# Designing a minibinder against TsaE

The target is tRNA threonylcarbamoyladenosine biosynthesis protein TsaE, from unclassified Flavobacteriaceae.

Target sequence: MIYFCTMVLEYTLEEIDRVAEQLIDSFTHSIVAMSGQMGSGKTTLVQAIVSQLGSDETVSSPTFGLVHEYNIPNGKLIHMDLYRLEQQSELEQLGFDDYISTGNLCLIEWPELAAKHIQGGCHHLNIEWVNDHKRKLNFK

Starting binder sequence: QDNKTAIILRKPDGSETYADAFEFDEDDPNKILLYDLENKKWPIVELDDESLKLFPKLLDASKKNSFTLIIVFEYEEQ

Predicted complex (target, then binder):
Amino acid sequence: MIYFCTMVLEYTLEEIDRVAEQLIDSFTHSIVAMSGQMGSGKTTLVQAIVSQLGSDETVSSPTFGLVHEYNIPNGKLIHMDLYRLEQQSELEQLGFDDYISTGNLCLIEWPELAAKHIQGGCHHLNIEWVNDHKRKLNFK
Amino acid sequence: QDNKTAIILRKPDGSETYADAFEFDEDDPNKILLYDLENKKWPIVELDDESLKLFPKLLDASKKNSFTLIIVFEYEEQ
Repeated sequence: MIYFCTMVLEYTLEEIDRVAEQLIDSFTHSIVAMSGQMGSGKTTLVQAIVSQLGSDETVSSPTFGLVHEYNIPNGKLIHMDLYRLEQQSELEQLGFDDYISTGNLCLIEWPELAAKHIQGGCHHLNIEWVNDHKRKLNFK
Repeated sequence: QDNKTAIILRKPDGSETYADAFEFDEDDPNKILLYDLENKKWPIVELDDESLKLFPKLLDASKKNSFTLIIVFEYEEQ
């Protein structure tokens, strides 16, 4: 019998920087597929990760621009939001495969359209709303 | 030493075993021994390749960041 492991934790906004450090130190892939309902706190967690990696840039949702790149001391962080994409052809026109093949850390919100493109290895990070001050994540 | 990390083994029948202790198997690097406090035995867990890389990183990161974790081991059909 073969098992897989998942990290589970609950956190508050006050703890979010420590959660970001835990995630950064735990990555074994450069690609992170982020899921969760709208308002669950995905972009807020991305801000904490970008900040912990040494960027002073303000994170905004890339929903309209689709892709934001942030400079970090040892390369780039790619933040994607695929919410507005409907077709595989739009993902190809974006150059999605080019972004994920660089080895840069890629945080992908609404990753479902890209599922076939990231089959080669990625983390899955799910964020659930618990209440006004708590979130729960599952990371594998 | 890392008593802040809880380990849950979720078996295929849906039952769960809680462990406060683990050991890497000295003879097989793909296997982890978990202590089942309720039944006083060491169930053996074989991890997939991804989890073999991830689990040590989760533990090391937890110690570094002093962060309390829950780690769930789940069975997936081959």

All structures and binding changes described here are computational predictions, not experimental observations.

## K11Q/K53I

The starting binder is our first template, the design each mutant is built from and compared with. Its strand residue Lys11 grazes target Tyr3, and its helix residue Lys53 grazes target Thr28. What happens when both lose their charge?

Prediction: The mutant scores level with the template and is not kept. Gln11 remains marginal, and Ile53 packs against Thr28 with no evident benefit.

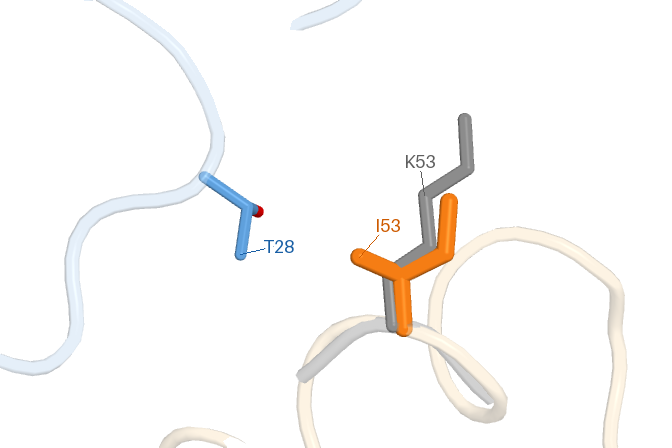
K53I beside target Thr28, with the old side chain gray, the new one orange and target residues blue. Throughout, dashed lines are the polar contacts of just the one model drawn; the text follows the consensus of the predictions, so the two can differ.

## L47K/E50Q

Binder Leu47, in a loop, rests on target Tyr3, while helix residue Glu50 hydrogen-bonds to target His29. How do lysine and glutamine fare here?

Prediction: The predicted affinity decreases, so the template stays. Gln50 keeps the His29 bond and adds one to the backbone of target Cys122. Lys47 packs on target Ile2 and takes over binder Glu46's backbone pairing with Tyr3, suggesting an unfavorable shift in strand alignment.

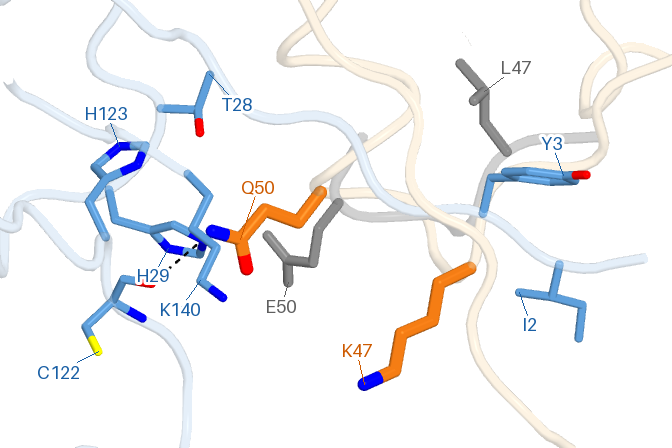
L47K/E50Q with target Ile2, Tyr3, His29 and Cys122.

## F73K/E76P

In the binder's last strand, Phe73 lies against target Tyr3 and Cys5. Just beyond, Glu76 touches target Phe4. What follows from lysine and proline?

Prediction: The mutant scores far below the template. Lys73 now pairs with Phe4, and Pro76 has no steady target contact. Losing an aromatic anchor and introducing proline near the strand's end could each disturb the pairing.

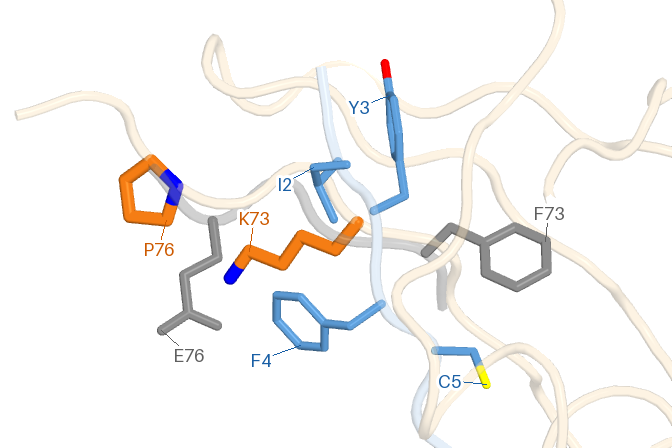
F73K/E76P with target Ile2, Tyr3, Phe4 and Cys5.

## L9V/S66G

Binder Leu9, in the first strand, packs against target Tyr3. Loop residue Ser66 bonds to target Arg18 through its backbone. Does shrinking both matter?

Prediction: The predicted affinity is essentially unchanged, and the template stands. Val9 still reaches Tyr3, and Gly66 keeps the Arg18 bond, which needs no side chain.

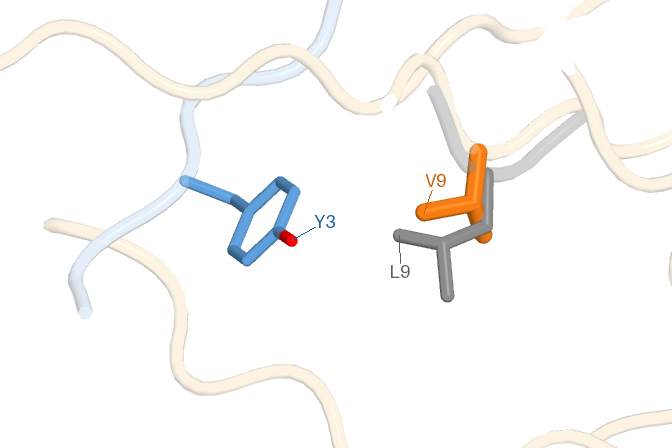
L9V beside target Tyr3.

## L47F/E74L

Binder Leu47 contacts target Tyr3. Strand residue Glu74 pairs with the backbone of target Phe4 and also packs against it. What do two hydrophobic replacements do?

Prediction: The predicted affinity decreases sharply. Both new residues keep those contacts, although binder Asn65 loses its hydrogen bond to target Asp25. The local contacts do not explain so large a drop.

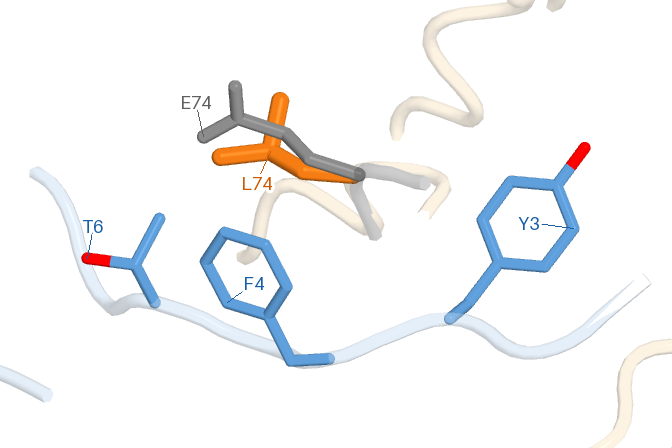
E74L with target Tyr3, Phe4 and Thr6.

## F67Y/L69F

Binder loop residue Phe67 sits against target Leu9, Arg18 and Val19, and nearby Leu69 touches target Met7 and Gln22. How does this patch take larger side chains?

Prediction: The mutant scores about the same as the template, which stays. Tyr67 retains the old contacts and Phe69 also reaches target Leu9. The patch seems to accept extra bulk without rewarding it.

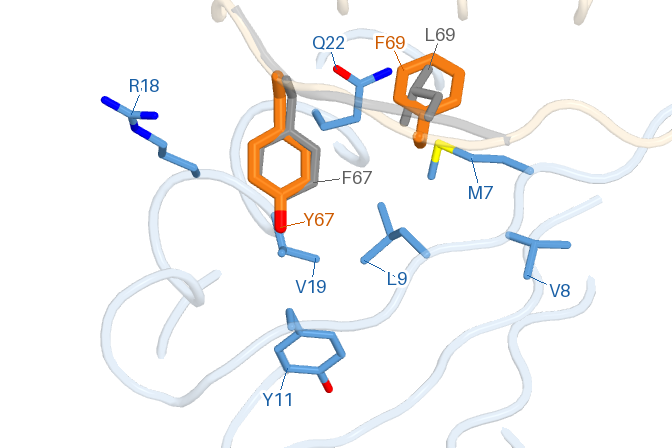
F67Y/L69F with target Met7, Leu9, Arg18, Val19 and Gln22.

## K31I/N65Y

Binder strand residue Lys31 has no lasting target contact. Asn65, at the end of the helix, touches target Glu21 and hydrogen-bonds to Asp25. What is the effect of isoleucine and tyrosine?

Prediction: The mutant scores below the template. Ile31 stays off the interface, while Tyr65 keeps both contacts and adds target Gln22. Binder Leu58 and Ser62 lose their backbone bonds to Gln22, so the ring may crowd this polar patch.

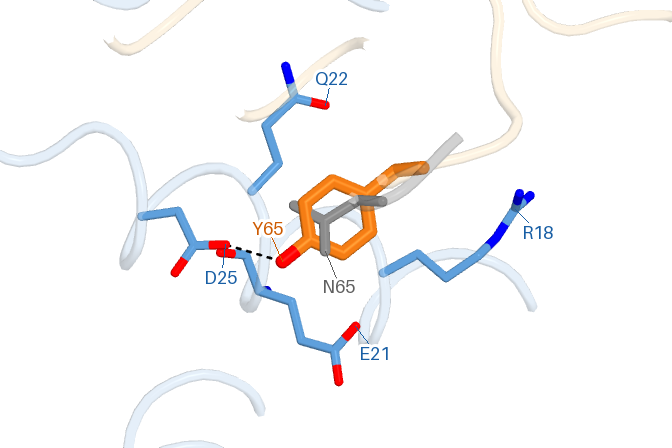
N65Y with target Arg18, Glu21, Gln22 and Asp25.

## V45R/L47F

Binder Val45, in a strand, and Leu47 both pack against target Tyr3. How do arginine and phenylalanine compare?

Prediction: The predicted affinity decreases. Phe47 still meets Tyr3, but Arg45 leaves the interface. A charged side chain may be a poor substitute in this hydrophobic cluster, though L47F has now appeared in two lower-scoring mutants and could share the blame.

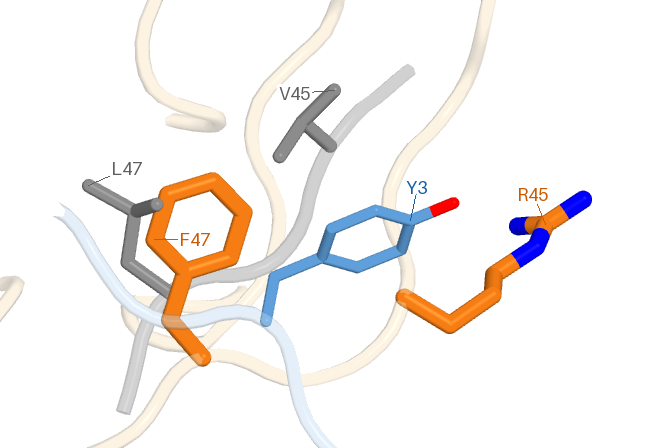
V45R/L47F around target Tyr3.

## F67I/E76K

Binder Phe67 covers target Leu9, Arg18 and Val19, while Glu76 touches target Phe4. What comes of a smaller hydrophobe at 67 and a reversed charge at 76?

Prediction: The predicted affinity increases, and this mutant becomes the template. Ile67 keeps its neighbors and adds target Gln22. Lys76 packs on target Ile2, Tyr3 and Phe4 and forms a backbone bond with Ile2. Longer strand pairing is a plausible reason, although either edit could be responsible.

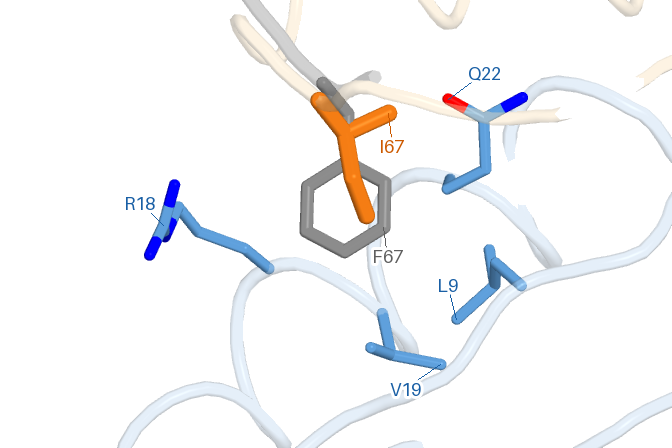
F67I with target Leu9, Arg18, Val19 and Gln22.

## L54I/I71P

Binder helix residue Leu54 nestles against target Cys5, Ser26 and Lys140. Strand residue Ile71 only brushes target Cys5 and Thr6. What do an isomer and a proline change?

Prediction: The mutant scores far below the template. Ile54 trades its contacts for target His123, Pro71 touches target Met7, and the binder helix loses bonds to target Gln22 and Phe27. Proline may distort the strand, and isoleucine's branching may reposition the helix.

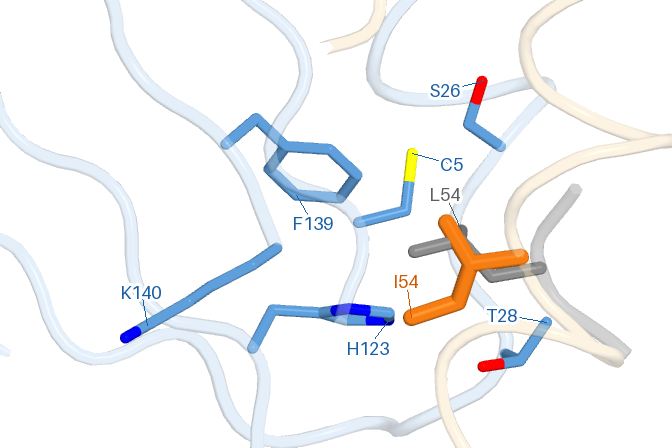
L54I with target Cys5, Ser26, His123 and Lys140.

## D48I/E74K

Binder loop residue Asp48 pairs with the backbone of target Tyr3, and Glu74 with that of target Phe4. Both also pack on Phe4. What happens when these acids are replaced?

Prediction: The predicted affinity decreases steeply, and no reliable bound arrangement emerges. There are no new contacts to interpret, but altering residues on both sides of the target strand may undermine its pairing.

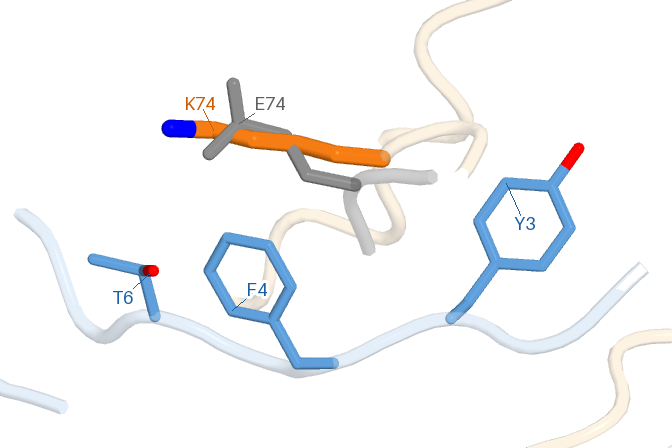
E74K laid onto the template's pose, with target Tyr3, Phe4 and Thr6.

## I70K/V72T

Binder strand residues Ile70 and Val72 form backbone bonds with target Val8 and Thr6, respectively. How do polar side chains behave here?

Prediction: The mutant scores on a par with the template and is set aside. Both pairings persist, and Lys70 also packs on Val8. These positions appear to contribute mainly through their backbones.

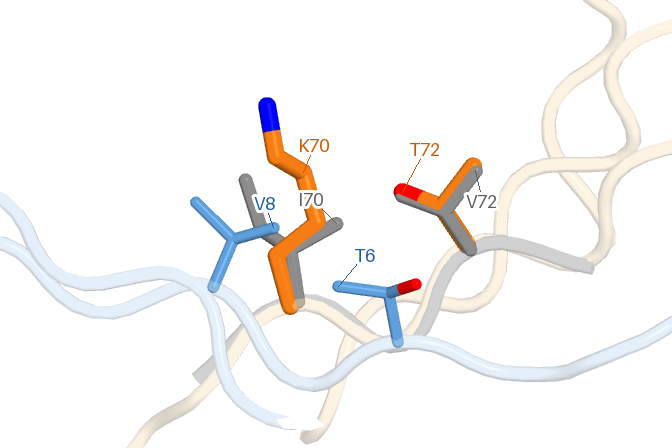
I70K/V72T with target Thr6 and Val8.

## A61Y/N65H

In the binder helix, Ala61 sits against target Asp25, while Asn65 hydrogen-bonds to Asp25 and touches target Glu21. What do two rings do here?

Prediction: The mutant scores far below the template. Tyr61 packs on target Gln22 instead, and His65 only skims target Arg18 and Glu21. Binder Leu58 loses its bond to Gln22 and its contact with target Phe139. As with N65Y, added bulk may unseat the helix.

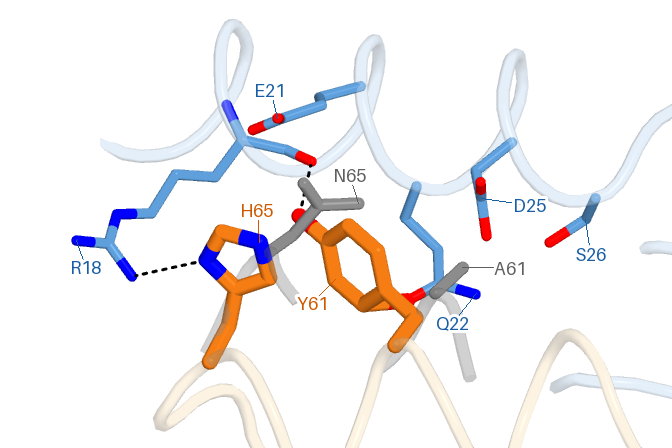
A61Y/N65H with target Arg18, Glu21, Gln22 and Asp25.

## K11E/I70V

Binder Lys11 lies at the fringe of target Tyr3, and Ile70 pairs with the backbone of target Val8. How does a charge reversal fare alongside a small trim?

Prediction: The mutant scores above the template and replaces it. Glu11 hydrogen-bonds to Tyr3, which the earlier Gln11 did not, while Val70 preserves the pairing. A carboxylate is a good partner for a tyrosine hydroxyl, making the new bond a likely contributor, though neither edit is tested alone.

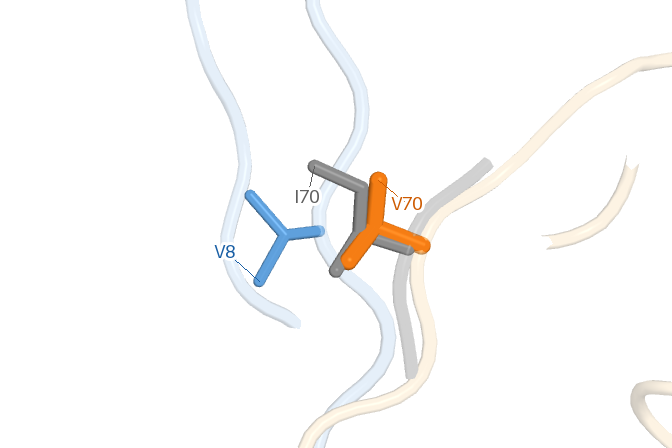
I70V beside target Val8.

## K53L/V72T

Binder Lys53 has only a glancing contact with target Thr28, and Val72 pairs with target Thr6. What do leucine and threonine bring?

Prediction: The predicted affinity holds steady, so neither edit is carried forward. Leu53 remains peripheral and Thr72 keeps the backbone bond. Binder Glu50 loses its bond to target His29 at no apparent cost.

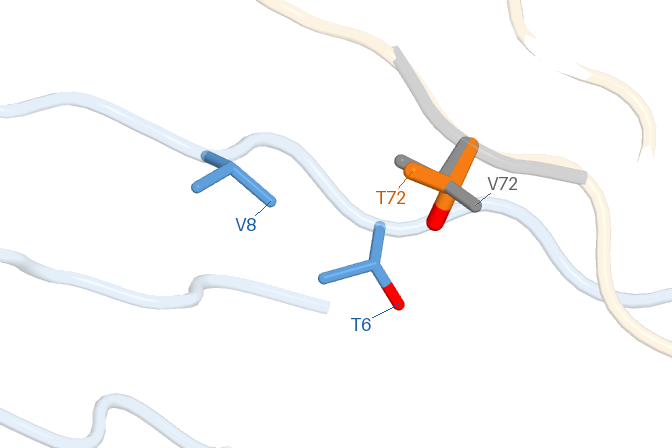
V72T with target Thr6 and Val8.

## E50D/L69P

Binder Glu50 hydrogen-bonds to target His29, and loop residue Leu69 contacts target Met7, Leu9 and Gln22. What results from a shorter acid and a proline?

Prediction: The mutant scores about even with the template, which is retained. Asp50 scarcely reaches His29, and Pro69 keeps only Met7. The lost contacts seem dispensable, and a loop may accommodate proline more easily than a paired strand does.

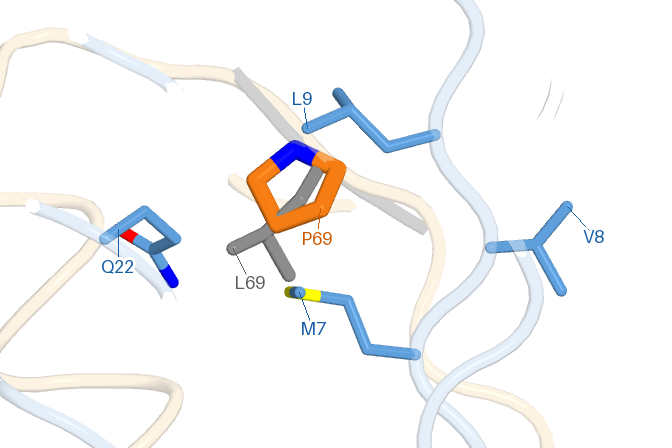
L69P with target Met7, Val8, Leu9 and Gln22.

## E50G/E74K

Binder Glu50 bonds to target His29, while Glu74 pairs with and packs on target Phe4. How do glycine and lysine perform?

Prediction: The predicted affinity decreases greatly, with no dependable pose for the complex. Glycine could weaken the binder helix, but E74K is the stronger suspect because it is shared with the other mutant that failed to settle on the target.

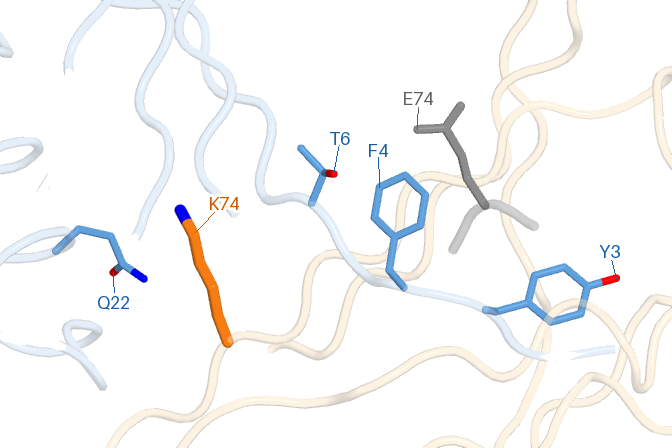
E74K placed on the template's pose, with target Tyr3, Phe4, Thr6 and Gln22.

## S66D/F73Y

Binder Ser66 makes a backbone bond to target Arg18, and Phe73 packs against target Tyr3 and Cys5. What do an added charge and an added hydroxyl do?

Prediction: The mutant scores below the template and is not kept. Asp66 preserves the backbone bond, but Tyr73 loses Tyr3, and binder Lys76 no longer packs on target Ile2. The hydroxyl may suit this hydrophobic site poorly, though S66D cannot be excluded.

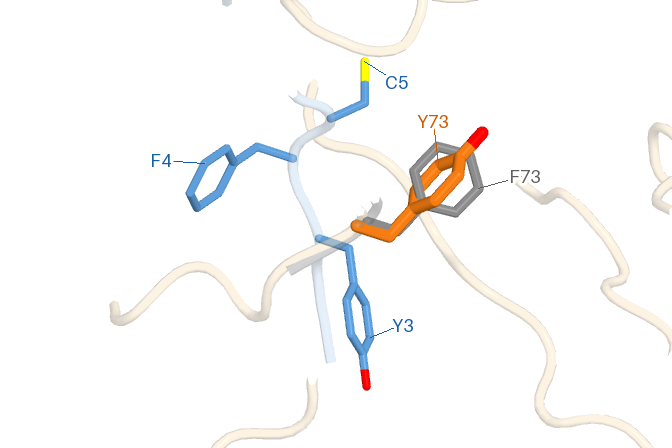
F73Y with target Tyr3, Phe4 and Cys5.

## What the target wants from a binder

The best design carries K11E/F67I/I70V/E76K and scores above the start, with a confidently predicted interface.

Final binder sequence: QDNKTAIILREPDGSETYADAFEFDEDDPNKILLYDLENKKWPIVELDDESLKLFPKLLDASKKNSITLVIVFEYKEQ

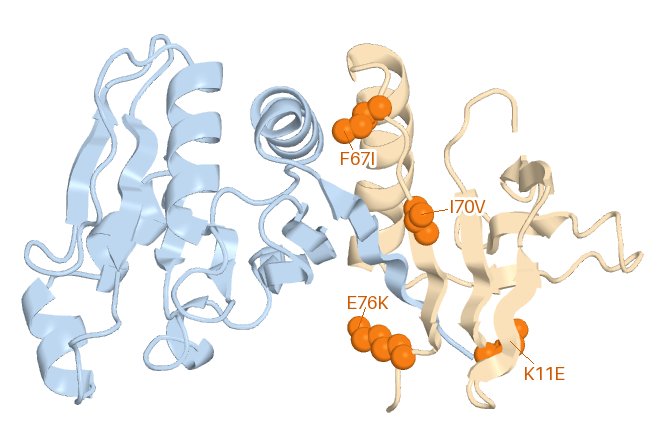
The final complex, with the target pale blue, the binder pale orange and side chains changed from the start as orange spheres.

Since every mutant combines two edits, preferences at single positions are inferences.

The predictions favor backbone pairing along target Ile2 to Val8, supplied by binder positions 70, 72, 74 and 76, with 46 and 48 also pairing at Tyr3. They favor hydrophobic residues around target Tyr3, notably binder Val45, Leu47 and Phe73, with Glu11 offering a hydrogen bond. Lys76 and a compact Ile67 are favored together. Glu74 is worth retaining, since every mutant replacing it scores far lower, and Asp48 is safer left alone.

On the binder helix, the predictions favor Leu54 against target Cys5, and a small Ala61 and polar Asn65 facing target Asp25. Leu58 packs on target Met7 and Phe139 but is never varied. Binder positions 53, 69, 70 and 72 appear tolerant.

The predictions argue against rings at binder positions 61 and 65, positive charges at 45 and 47, polar groups at 73, and proline at 71 or 76, where it could disrupt the strand pairing.